User: An aspartate stands out on this target, in a short polar loop that reads Ser-Asp-Gly-Gln-Ser. The target is a DUF124 domain-containing protein from Reyranella sp., possibly just one domain of it, and the binder is a nanobody of 122 residues. Both are numbered sequentially along the chain shown, not by an antibody scheme.

Target sequence: MQYLGALRGEGTLVGSDGQSFGHVDYDIDGFVSHTKEVVGSGELQMPPEALDLAFGRTDLVLQTEGGLSLALRFSGKRLANGSGAAHVDITAGLPPRQKWRRR

Starting nanobody, the first template: QVQLQESGGGLVQAGGSLRLSCAASGTISSFVMMGWYRQAPGKEREFVATIYRDGSTLYADSVKGRFTISRDNAKNTVYLQMNSLKPEDTAVYYCAVLFYNPSAPNPFTEYWGQGTQVTVSS

What does that aspartate have around it, and how far can the answers here be trusted?

Reply: The aspartate is the target's Asp17, flanked by Ser16 and Gly18. Beside the loop lie strands that carry small and nonpolar residues such as Val14, Val61 and Ala71, along with polar ones such as Thr12, Gln63 and Glu65. As for trust, everything said here about binding comes out of a structure prediction model, and none of it has been tested in a laboratory.

User: Begin with CDR3, the nanobody's longest loop. The first step is the mutation Phe108 to Val. Does a smaller nonpolar side chain serve as well there?

Reply: No, the mutant is a much poorer predicted binder, and the template stays as it was. In the template, the binder's Phe108 lies against the target's Ser16, Asp59, Leu60, Val61 and Ala71. With Val108 the model finds no position it can rely on, so there are no new contacts to compare. Valine is nonpolar too, so the likely problem is size: it is too small to cover what the phenylalanine ring covers.

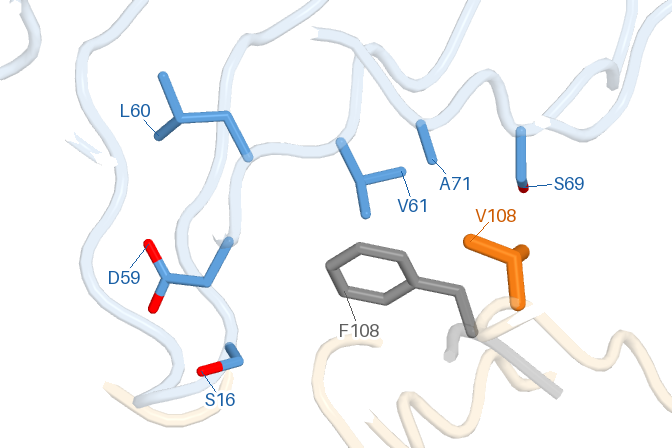
Phe108 to Val, with the old side chain in gray, the new one in orange and target residues including Ser16, Leu60, Val61 and Ala71 in blue. Only one of the repeated predictions is pictured each time, with dashes for its possible hydrogen bonds; a bond that most other predictions lack is treated as absent in the text.

User: The next step makes two mutations in the same template, Val32 to Leu in CDR1 and Arg53 to Leu in CDR2. What does the pair do?

Reply: Very little: the calculation neither favors nor disfavors it, and the template is kept. Val32 touches the target's Val14 and Ser16, while Leu32 touches Val14 and Val61. Arg53 hydrogen-bonds to the backbone of Ser16 and Asp17 and lies against Asp17; Leu53 gives that up and rests on Gly18. The whole binder also shifts, so that Tyr37 loses its hydrogen bond to Gln63 and Tyr52 its hydrogen bond to Thr12, while Phe47, Tyr52 and Asp54 pick up new contacts. The gains and losses may roughly cancel, but the pair can't be split into its parts here.

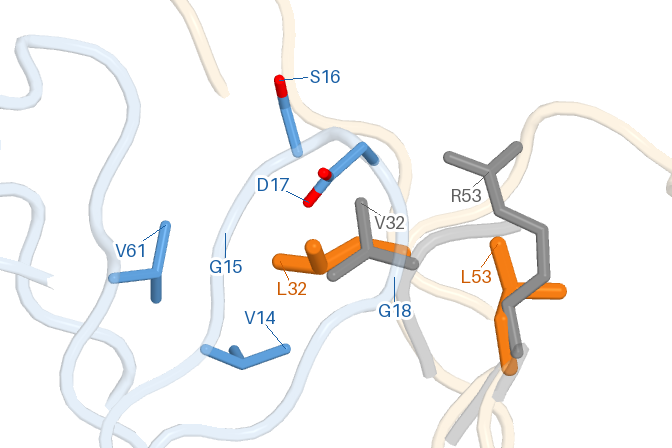
Val32 to Leu and Arg53 to Leu, drawn with target residues including Val14, Ser16, Asp17, Gly18 and Val61.

User: So the template is still the starting design. Now Leu58, near the end of CDR2, becomes Arg. Does a long, positively charged side chain help or hurt?

Reply: It helps: the mutant is a better predicted binder and becomes the new template. Leu58 makes only slight contact with the target's Thr12. Arg58 forms a salt bridge with Glu65, hydrogen-bonds to Thr12 and lies along Gly11. Thr50 and Tyr52 of the binder also gain hydrogen bonds to Gln63. The simplest inference is charge: a positive side chain suits a spot beside an acidic one, where leucine had little to offer.

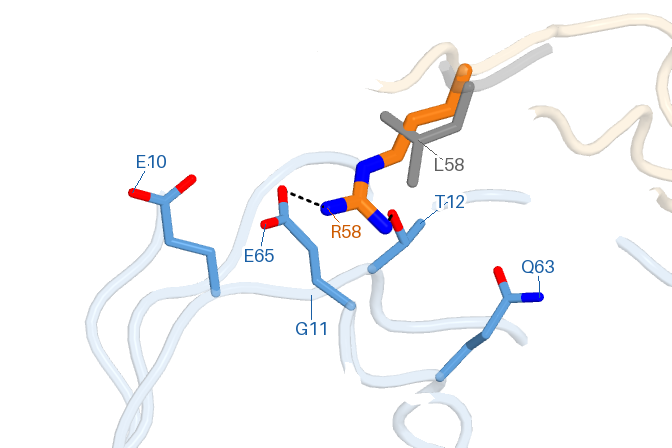
Leu58 to Arg, drawn with the target's Glu10, Gly11, Thr12, Gln63 and Glu65.

User: With Arg58 in the template, go back to the residue that meets the aspartate. What happens when Arg53 becomes Ser?

Reply: The calculation strongly disfavors it, and the template doesn't change. Arg53 reaches the backbone of the target's Ser16 and Asp17 with hydrogen bonds and lies against Asp17. For the serine mutant the model gives no dependable placement, so what replaces those contacts is unknown. Serine is polar but short, and it probably can't reach as far as arginine does.

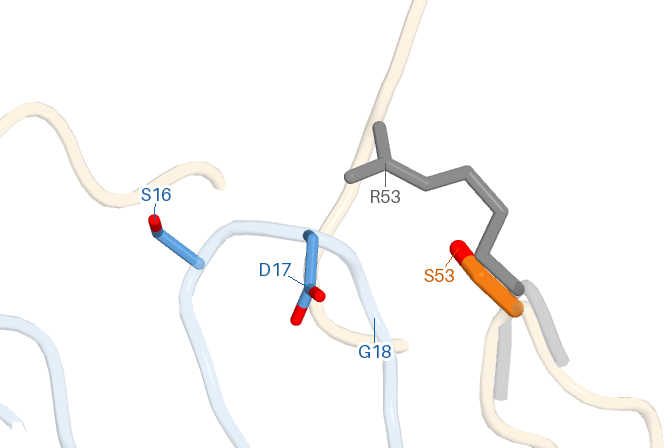
Arg53 to Ser, drawn with the target's Ser16, Asp17 and Gly18.

User: Then try Arg53 to Leu by itself. The same change was part of the earlier pair, so does it behave the same way now?

Reply: It doesn't. Alone in this template, Leu53 makes a much poorer predicted binder, and the template stands. The contacts at stake are the same hydrogen bonds to the backbone of Ser16 and Asp17, which a nonpolar leucine side chain can't make. Once more the model offers no trustworthy pose. The earlier pair also carried Leu32 and was built on a template without Arg58; either difference could matter, and the contacts don't say which.

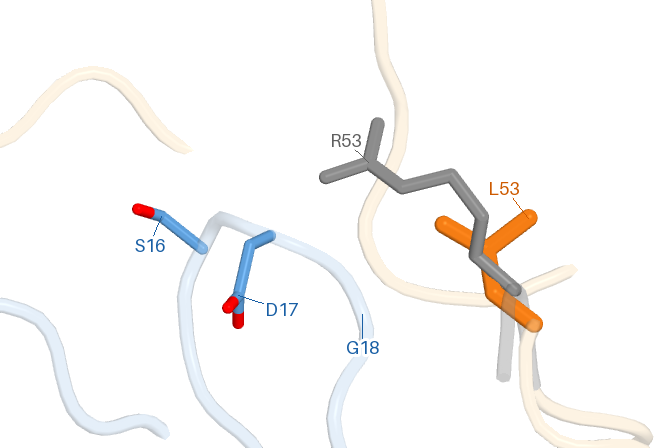
Arg53 to Leu, drawn with the target's Ser16, Asp17 and Gly18.

User: Move to CDR1. Met33 becomes Ser, a much smaller and more polar residue. Is that a loss?

Reply: It's a gain. The mutant is favored by the calculation, and Ser33 joins Arg58 in the template. Met33 lies against the target's Gln63, whereas Ser33 hydrogen-bonds to it, so a polar side chain may simply be the better partner for a polar one. The binder shifts as well: Tyr37 and Thr50 lose their hydrogen bonds to Gln63, while Ser56 gains one to Ser20 and Asp54 now touches Ser20. Part of the improvement may come from that shift.

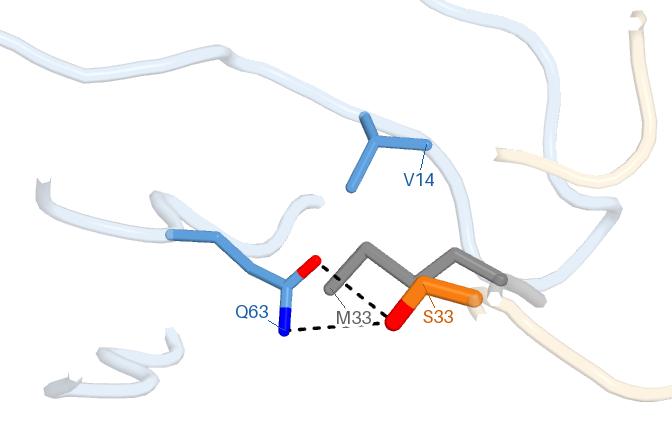
Met33 to Ser, drawn with the target's Val14 and Gln63.

User: The following step changes two CDR2 residues at once, Asp54 to Tyr and Tyr59 to Glu. How does the template take that?

Reply: Badly. The double mutant is a much poorer predicted binder and is dropped. Asp54 is tied closely to the loop: its backbone hydrogen-bonds to the backbone of Gly18, its side chain hydrogen-bonds to the backbone of Ser20, and it touches Gly18, Gln19 and Ser20. Tyr59 has only marginal contact with Glu65. No reliable pose emerges for the mutant. Losing the small, acidic Asp54 for a bulky tyrosine is the more obvious suspect, but the two changes were never separated.

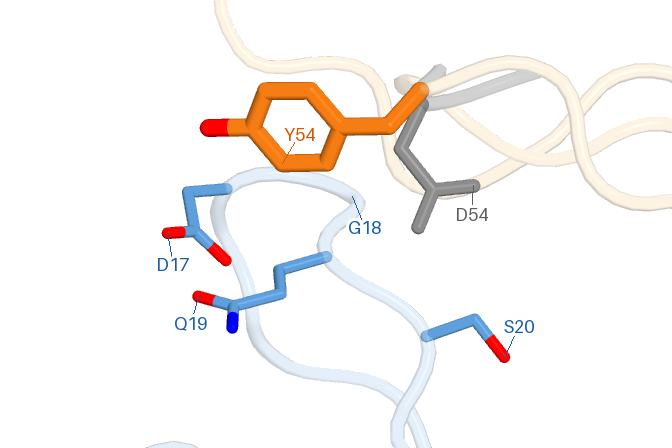
Asp54 to Tyr, with the variant laid onto the earlier design's pose and the target's Asp17, Gly18, Gln19 and Ser20 drawn.

User: Return to CDR1, where the template now has Ser33. Glutamate is polar too, so what does Ser33 to Glu do?

Reply: It's strongly disfavored by the calculation, and Ser33 remains. The template's serine hydrogen-bonds to the target's Gln63; with Glu33 the model can't place the binder with any assurance. Polarity alone evidently isn't enough. Glutamate is larger and carries a negative charge, and either could be unwelcome where a small neutral residue sits.

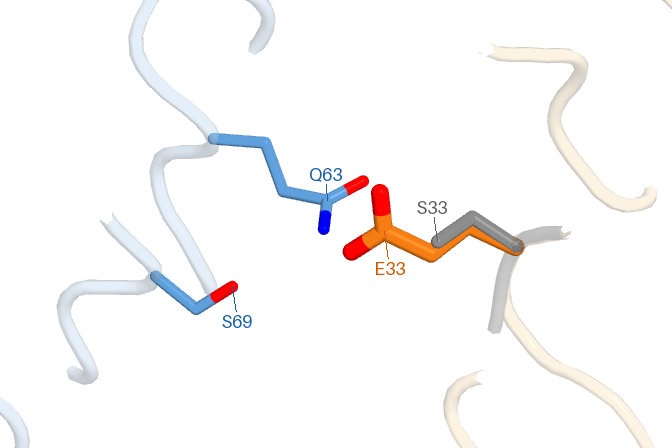
Ser33 to Glu, with the variant laid onto the earlier design's pose and the target's Gln63 and Ser69 drawn.

User: In CDR3, Leu98 becomes Phe. Does a larger nonpolar side chain make more of that position?

Reply: It makes more contact, yet as a predicted binder the mutant is on a par with the template, which is retained. Leu98 only grazes the target's Gln63 and Ser69. Phe98 lies against both and against Val61, and Tyr100 of the binder gains contact with Leu60. The contacts don't explain why this added coverage brings no predicted benefit.

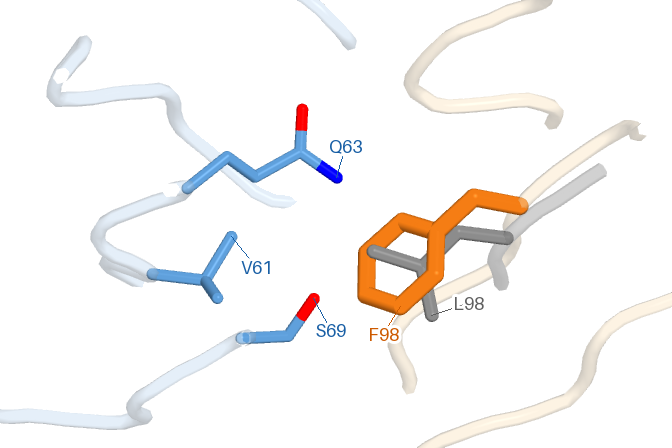
Leu98 to Phe, drawn with the target's Val61, Gln63 and Ser69.

User: Next come two mutations together, Ser33 to Phe and Arg58 to Leu. Both put a nonpolar residue where the template has a polar or charged one. What is the result?

Reply: The pair is a poorer predicted binder, so Ser33 and Arg58 both stay. Phe33 still touches the target's Gln63 but loses the hydrogen bond that Ser33 makes. Leu58 has only a faint contact with Thr12, in place of Arg58's salt bridge with Glu65 and its contact with Gly11. Thr50 gains a hydrogen bond to Gln63, which doesn't make up the difference. Losing the charge pairing with Glu65 probably contributes, though the step doesn't show how much each mutation costs.

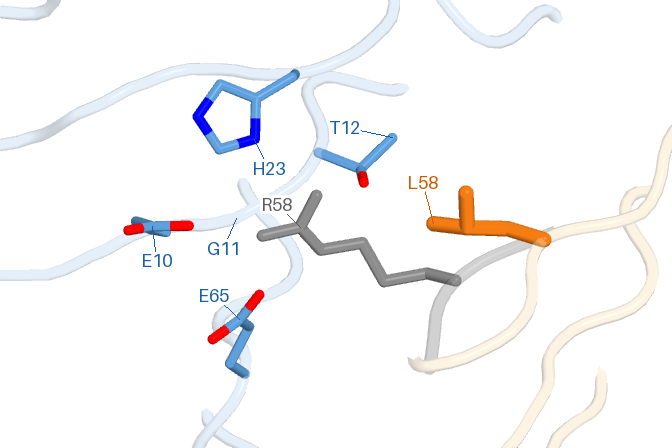
Arg58 to Leu, drawn with the target's Glu10, Gly11, Thr12, His23 and Glu65.

User: Now CDR3 again, with Tyr100 to Arg and Phe108 to Gln. Can polar side chains take over from the two aromatic ones?

Reply: Not according to the model: the pair is a much poorer predicted binder, and the template is unchanged. There, Tyr100 touches the target's Ser16, Asp59, Val61 and Ala71, and Phe108 touches Val61, Ser69, Ala71 and Ala92. The mutant has no pose worth reading. Two aromatic rings are lost from a partly nonpolar surface, which is a plausible cause, but the step can't assign blame to one position.

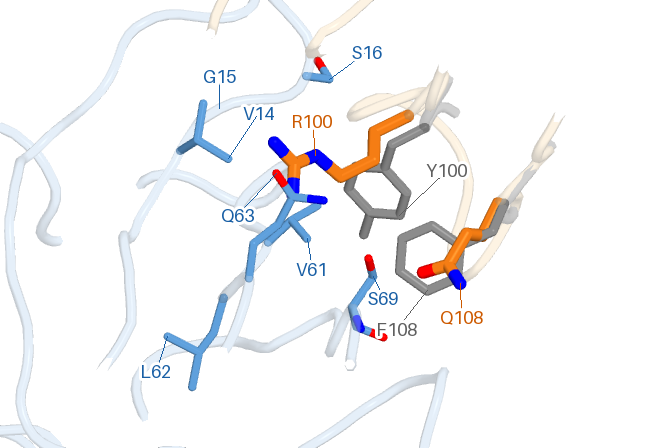
Tyr100 to Arg and Phe108 to Gln, with the variant laid onto the earlier design's pose and target residues including Ser16, Val61, Gln63 and Ser69 drawn.

User: Another pair: Arg53 to Asn in CDR2 and Glu110 to Gln in CDR3. Each replaces a charged residue with a neutral, polar one. Where does that lead?

Reply: To a better predicted binder, and both mutations enter the template. Asn53 keeps a hydrogen bond to the backbone of the target's Asp17 and still touches Gly18, though it no longer lies against Asp17. Glu110 has no lasting contact with the target in the previous template, whereas Gln110 hydrogen-bonds to Gln63 and Ser69. The binder also shifts, and Tyr52 exchanges its contacts with Gln63 for a hydrogen bond to Thr12. A neutral amide may suit the polar pair Gln63 and Ser69, but the two mutations came together, so neither can claim the gain.

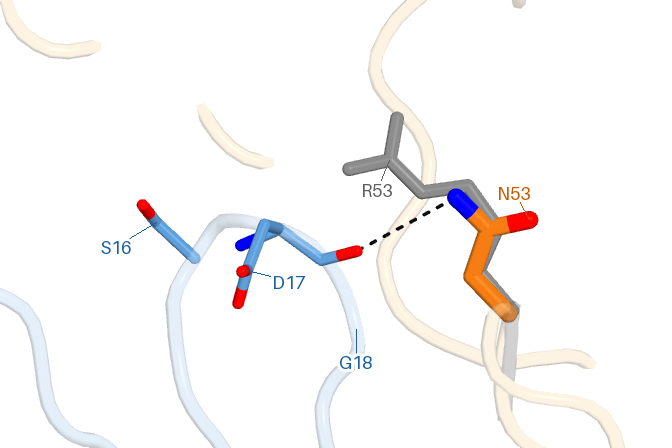
Arg53 to Asn, drawn with the target's Ser16, Asp17 and Gly18.

User: The template now has Ser33, Asn53, Arg58 and Gln110. What if Tyr52, in CDR2, becomes Val?

Reply: That gives a poorer predicted binder, and Tyr52 is kept. The tyrosine hydrogen-bonds to the target's Thr12 and touches Thr12, Val14 and Ser20. Val52 still reaches Val14 and Ser20, and adds Gly18, but loses Thr12 altogether. The binder shifts too, costing Asn53 its hydrogen bond to the backbone of Asp17. Valine has neither an aromatic ring nor a hydroxyl group, which fits the loss at Thr12.

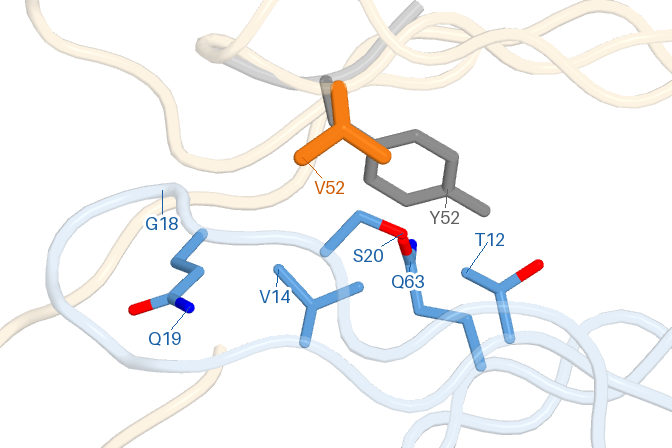
Tyr52 to Val, drawn with target residues including Thr12, Val14, Gly18 and Ser20.

User: Two arginines go in next, Ser33 to Arg and Asn106 to Arg. Do the added charges find partners?

Reply: They do, but in the wrong place for this template: the mutant is a much poorer predicted binder and is set aside. In the template, Ser33 hydrogen-bonds to the target's Gln63 and Asn106 touches Ala92. In the mutant, the binder sits differently on the target. Arg33 forms a salt bridge with Asp29 and hydrogen-bonds to the backbone of Ser41, while Arg106 forms a salt bridge with Asp89 and hydrogen-bonds to the backbone of Phe74. Arg106 also lies close to the target's Arg73, and that meeting of like charges may be part of the cost.

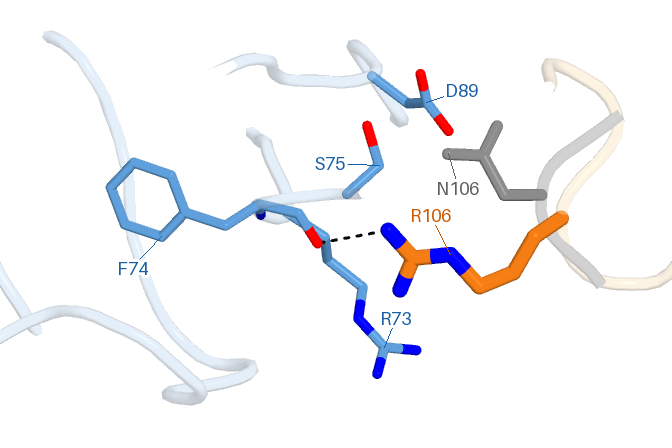
Asn106 to Arg, with the old binder laid onto the new pose and the target's Arg73, Phe74, Ser75 and Asp89 drawn.

User: The next step combines Ser33 to Glu with Arg58 to Gly. What does the calculation make of it?

Reply: It strongly disfavors the pair, and the template holds. Arg58 now has salt bridges with the target's Glu10 and Glu65, plus hydrogen bonds to Thr12, His23 and the backbone of Gly11. Glycine has no side chain with which to make any of these. Glu33 was already strongly disfavored alone, so this step can't show what Gly58 costs by itself, and the model gives no firm pose to inspect.

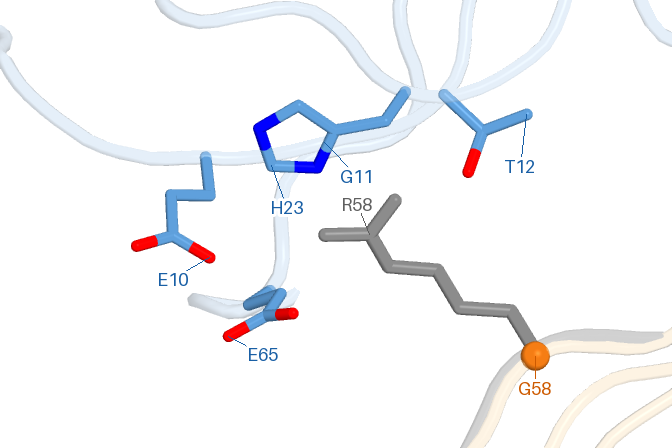
Arg58 to Gly, with the variant laid onto the earlier design's pose and the target's Glu10, Gly11, Thr12, His23 and Glu65 drawn.

User: Suppose Asn53 goes back to Arg while Tyr100 becomes Leu. How does that compare with the template?

Reply: It's a poorer predicted binder, so Asn53 and Tyr100 remain. Arg53 actually makes more contact than Asn53, with hydrogen bonds to the backbone of the target's Ser16 and Asp17. On the CDR3 side, Leu100 barely meets Ser16, which Tyr100 touches firmly; Leu98 loses Val61, and Phe108 loses Leu60. The thinner CDR3 contact may outweigh the gain at position 53, though the mutations weren't tried apart.

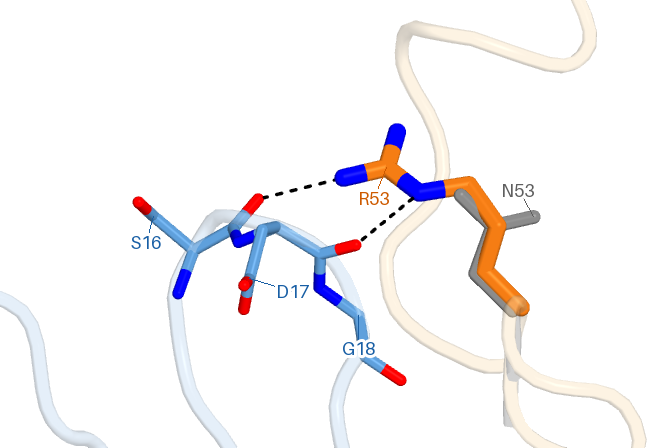
Asn53 to Arg, drawn with the target's Ser16, Asp17 and Gly18.

User: Here is a gentler-looking pair, Arg58 to Lys and Phe108 to His. One keeps the positive charge and the other keeps a ring. Is that enough?

Reply: Apparently not, as the pair is disfavored by the calculation and the template stays. Lys58 keeps the salt bridge with the target's Glu65 and the hydrogen bonds to Thr12, His23 and the backbone of Gly11, but loses the salt bridge with Glu10. His108 touches only Val61, where Phe108 also covers Ser16, Asp59, Leu60 and Ala71. Histidine's smaller, more polar ring may be a weaker match for that surface, but the lysine could share the blame.

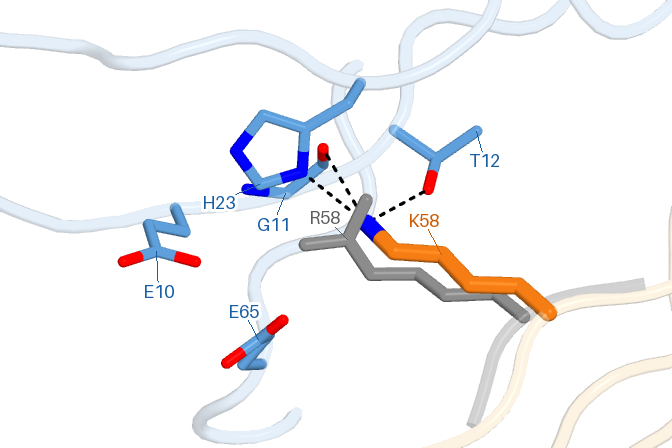
Arg58 to Lys, drawn with the target's Glu10, Gly11, Thr12, His23 and Glu65.

User: And Val32 to Pro, in CDR1?

Reply: It comes out level with the template as a predicted binder, and Val32 is kept. Pro32 still touches the target's Ser16 but loses Val14. Elsewhere, Asn53 gains a hydrogen bond between its backbone and that of Gly18, while Leu98 loses Val61 and Phe108 loses Ala71. These small changes may offset one another.

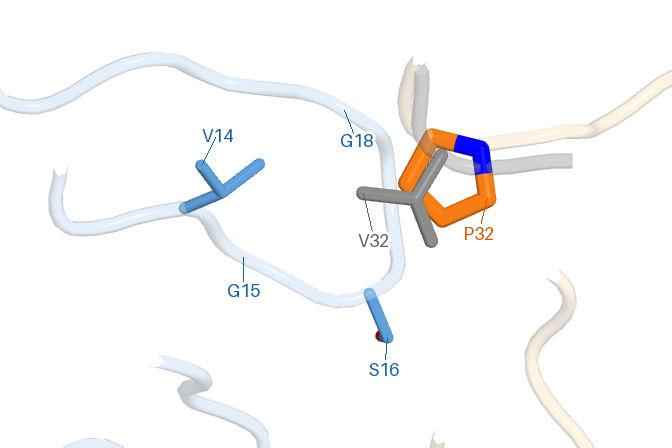
Val32 to Pro, drawn with the target's Val14, Gly15, Ser16 and Gly18.

User: Which design stands at the end, and how does it differ from the start?

Reply: The last template does, carrying Met33 to Ser, Arg53 to Asn, Leu58 to Arg and Glu110 to Gln. It is a far better predicted binder than the starting design, and the model is confident of its interface.

Final nanobody: QVQLQESGGGLVQAGGSLRLSCAASGTISSFVSMGWYRQAPGKEREFVATIYNDGSTRYADSVKGRFTISRDNAKNTVYLQMNSLKPEDTAVYYCAVLFYNPSAPNPFTQYWGQGTQVTVSS

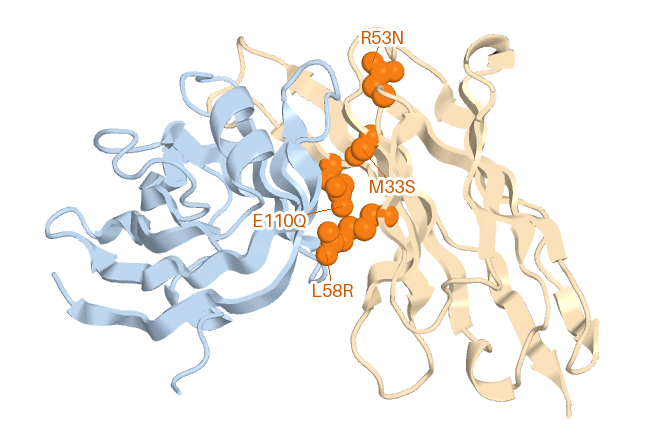
The whole final complex, with the target in pale blue, the binder in pale orange and the side chains that differ from the start as orange spheres.

User: What, then, does this target want from a binder?

Reply: The predictions favor a positive charge at position 58, beside the target's Glu10 and Glu65. Arginine there is the best-supported choice; leucine is poorer, and lysine and glycine appeared only in disfavored pairs.

At position 33 they favor a small, neutral, polar residue that can hydrogen-bond to Gln63. Serine improves on methionine, and glutamate is strongly disfavored. Phenylalanine and arginine also fared poorly there, though each came with a second mutation.

Position 108 calls for a large aromatic side chain over Leu60, Val61 and Ala71. Valine is too small, and the polar replacements did poorly in company with other changes. Tyr52 is worth keeping for its contact with Thr12, and Tyr100 probably is too, although it was only changed alongside other residues.

Around the Ser16 to Ser20 loop, position 53 needs a polar side chain that reaches the backbone of Asp17. Arginine and asparagine both do so, while serine and leucine alone are strongly disfavored. Asparagine's advantage is uncertain because it arrived with Gln110, which itself looks well matched to Gln63 and Ser69. Asp54 is best left alone, on the evidence of one double mutation.

Positions 32 and 98 seem more forgiving, since proline at 32 and phenylalanine at 98 change little. What to avoid, above all, is trimming the aromatic residue at 108, placing a negative charge at 33, or giving up the positive charge at 58.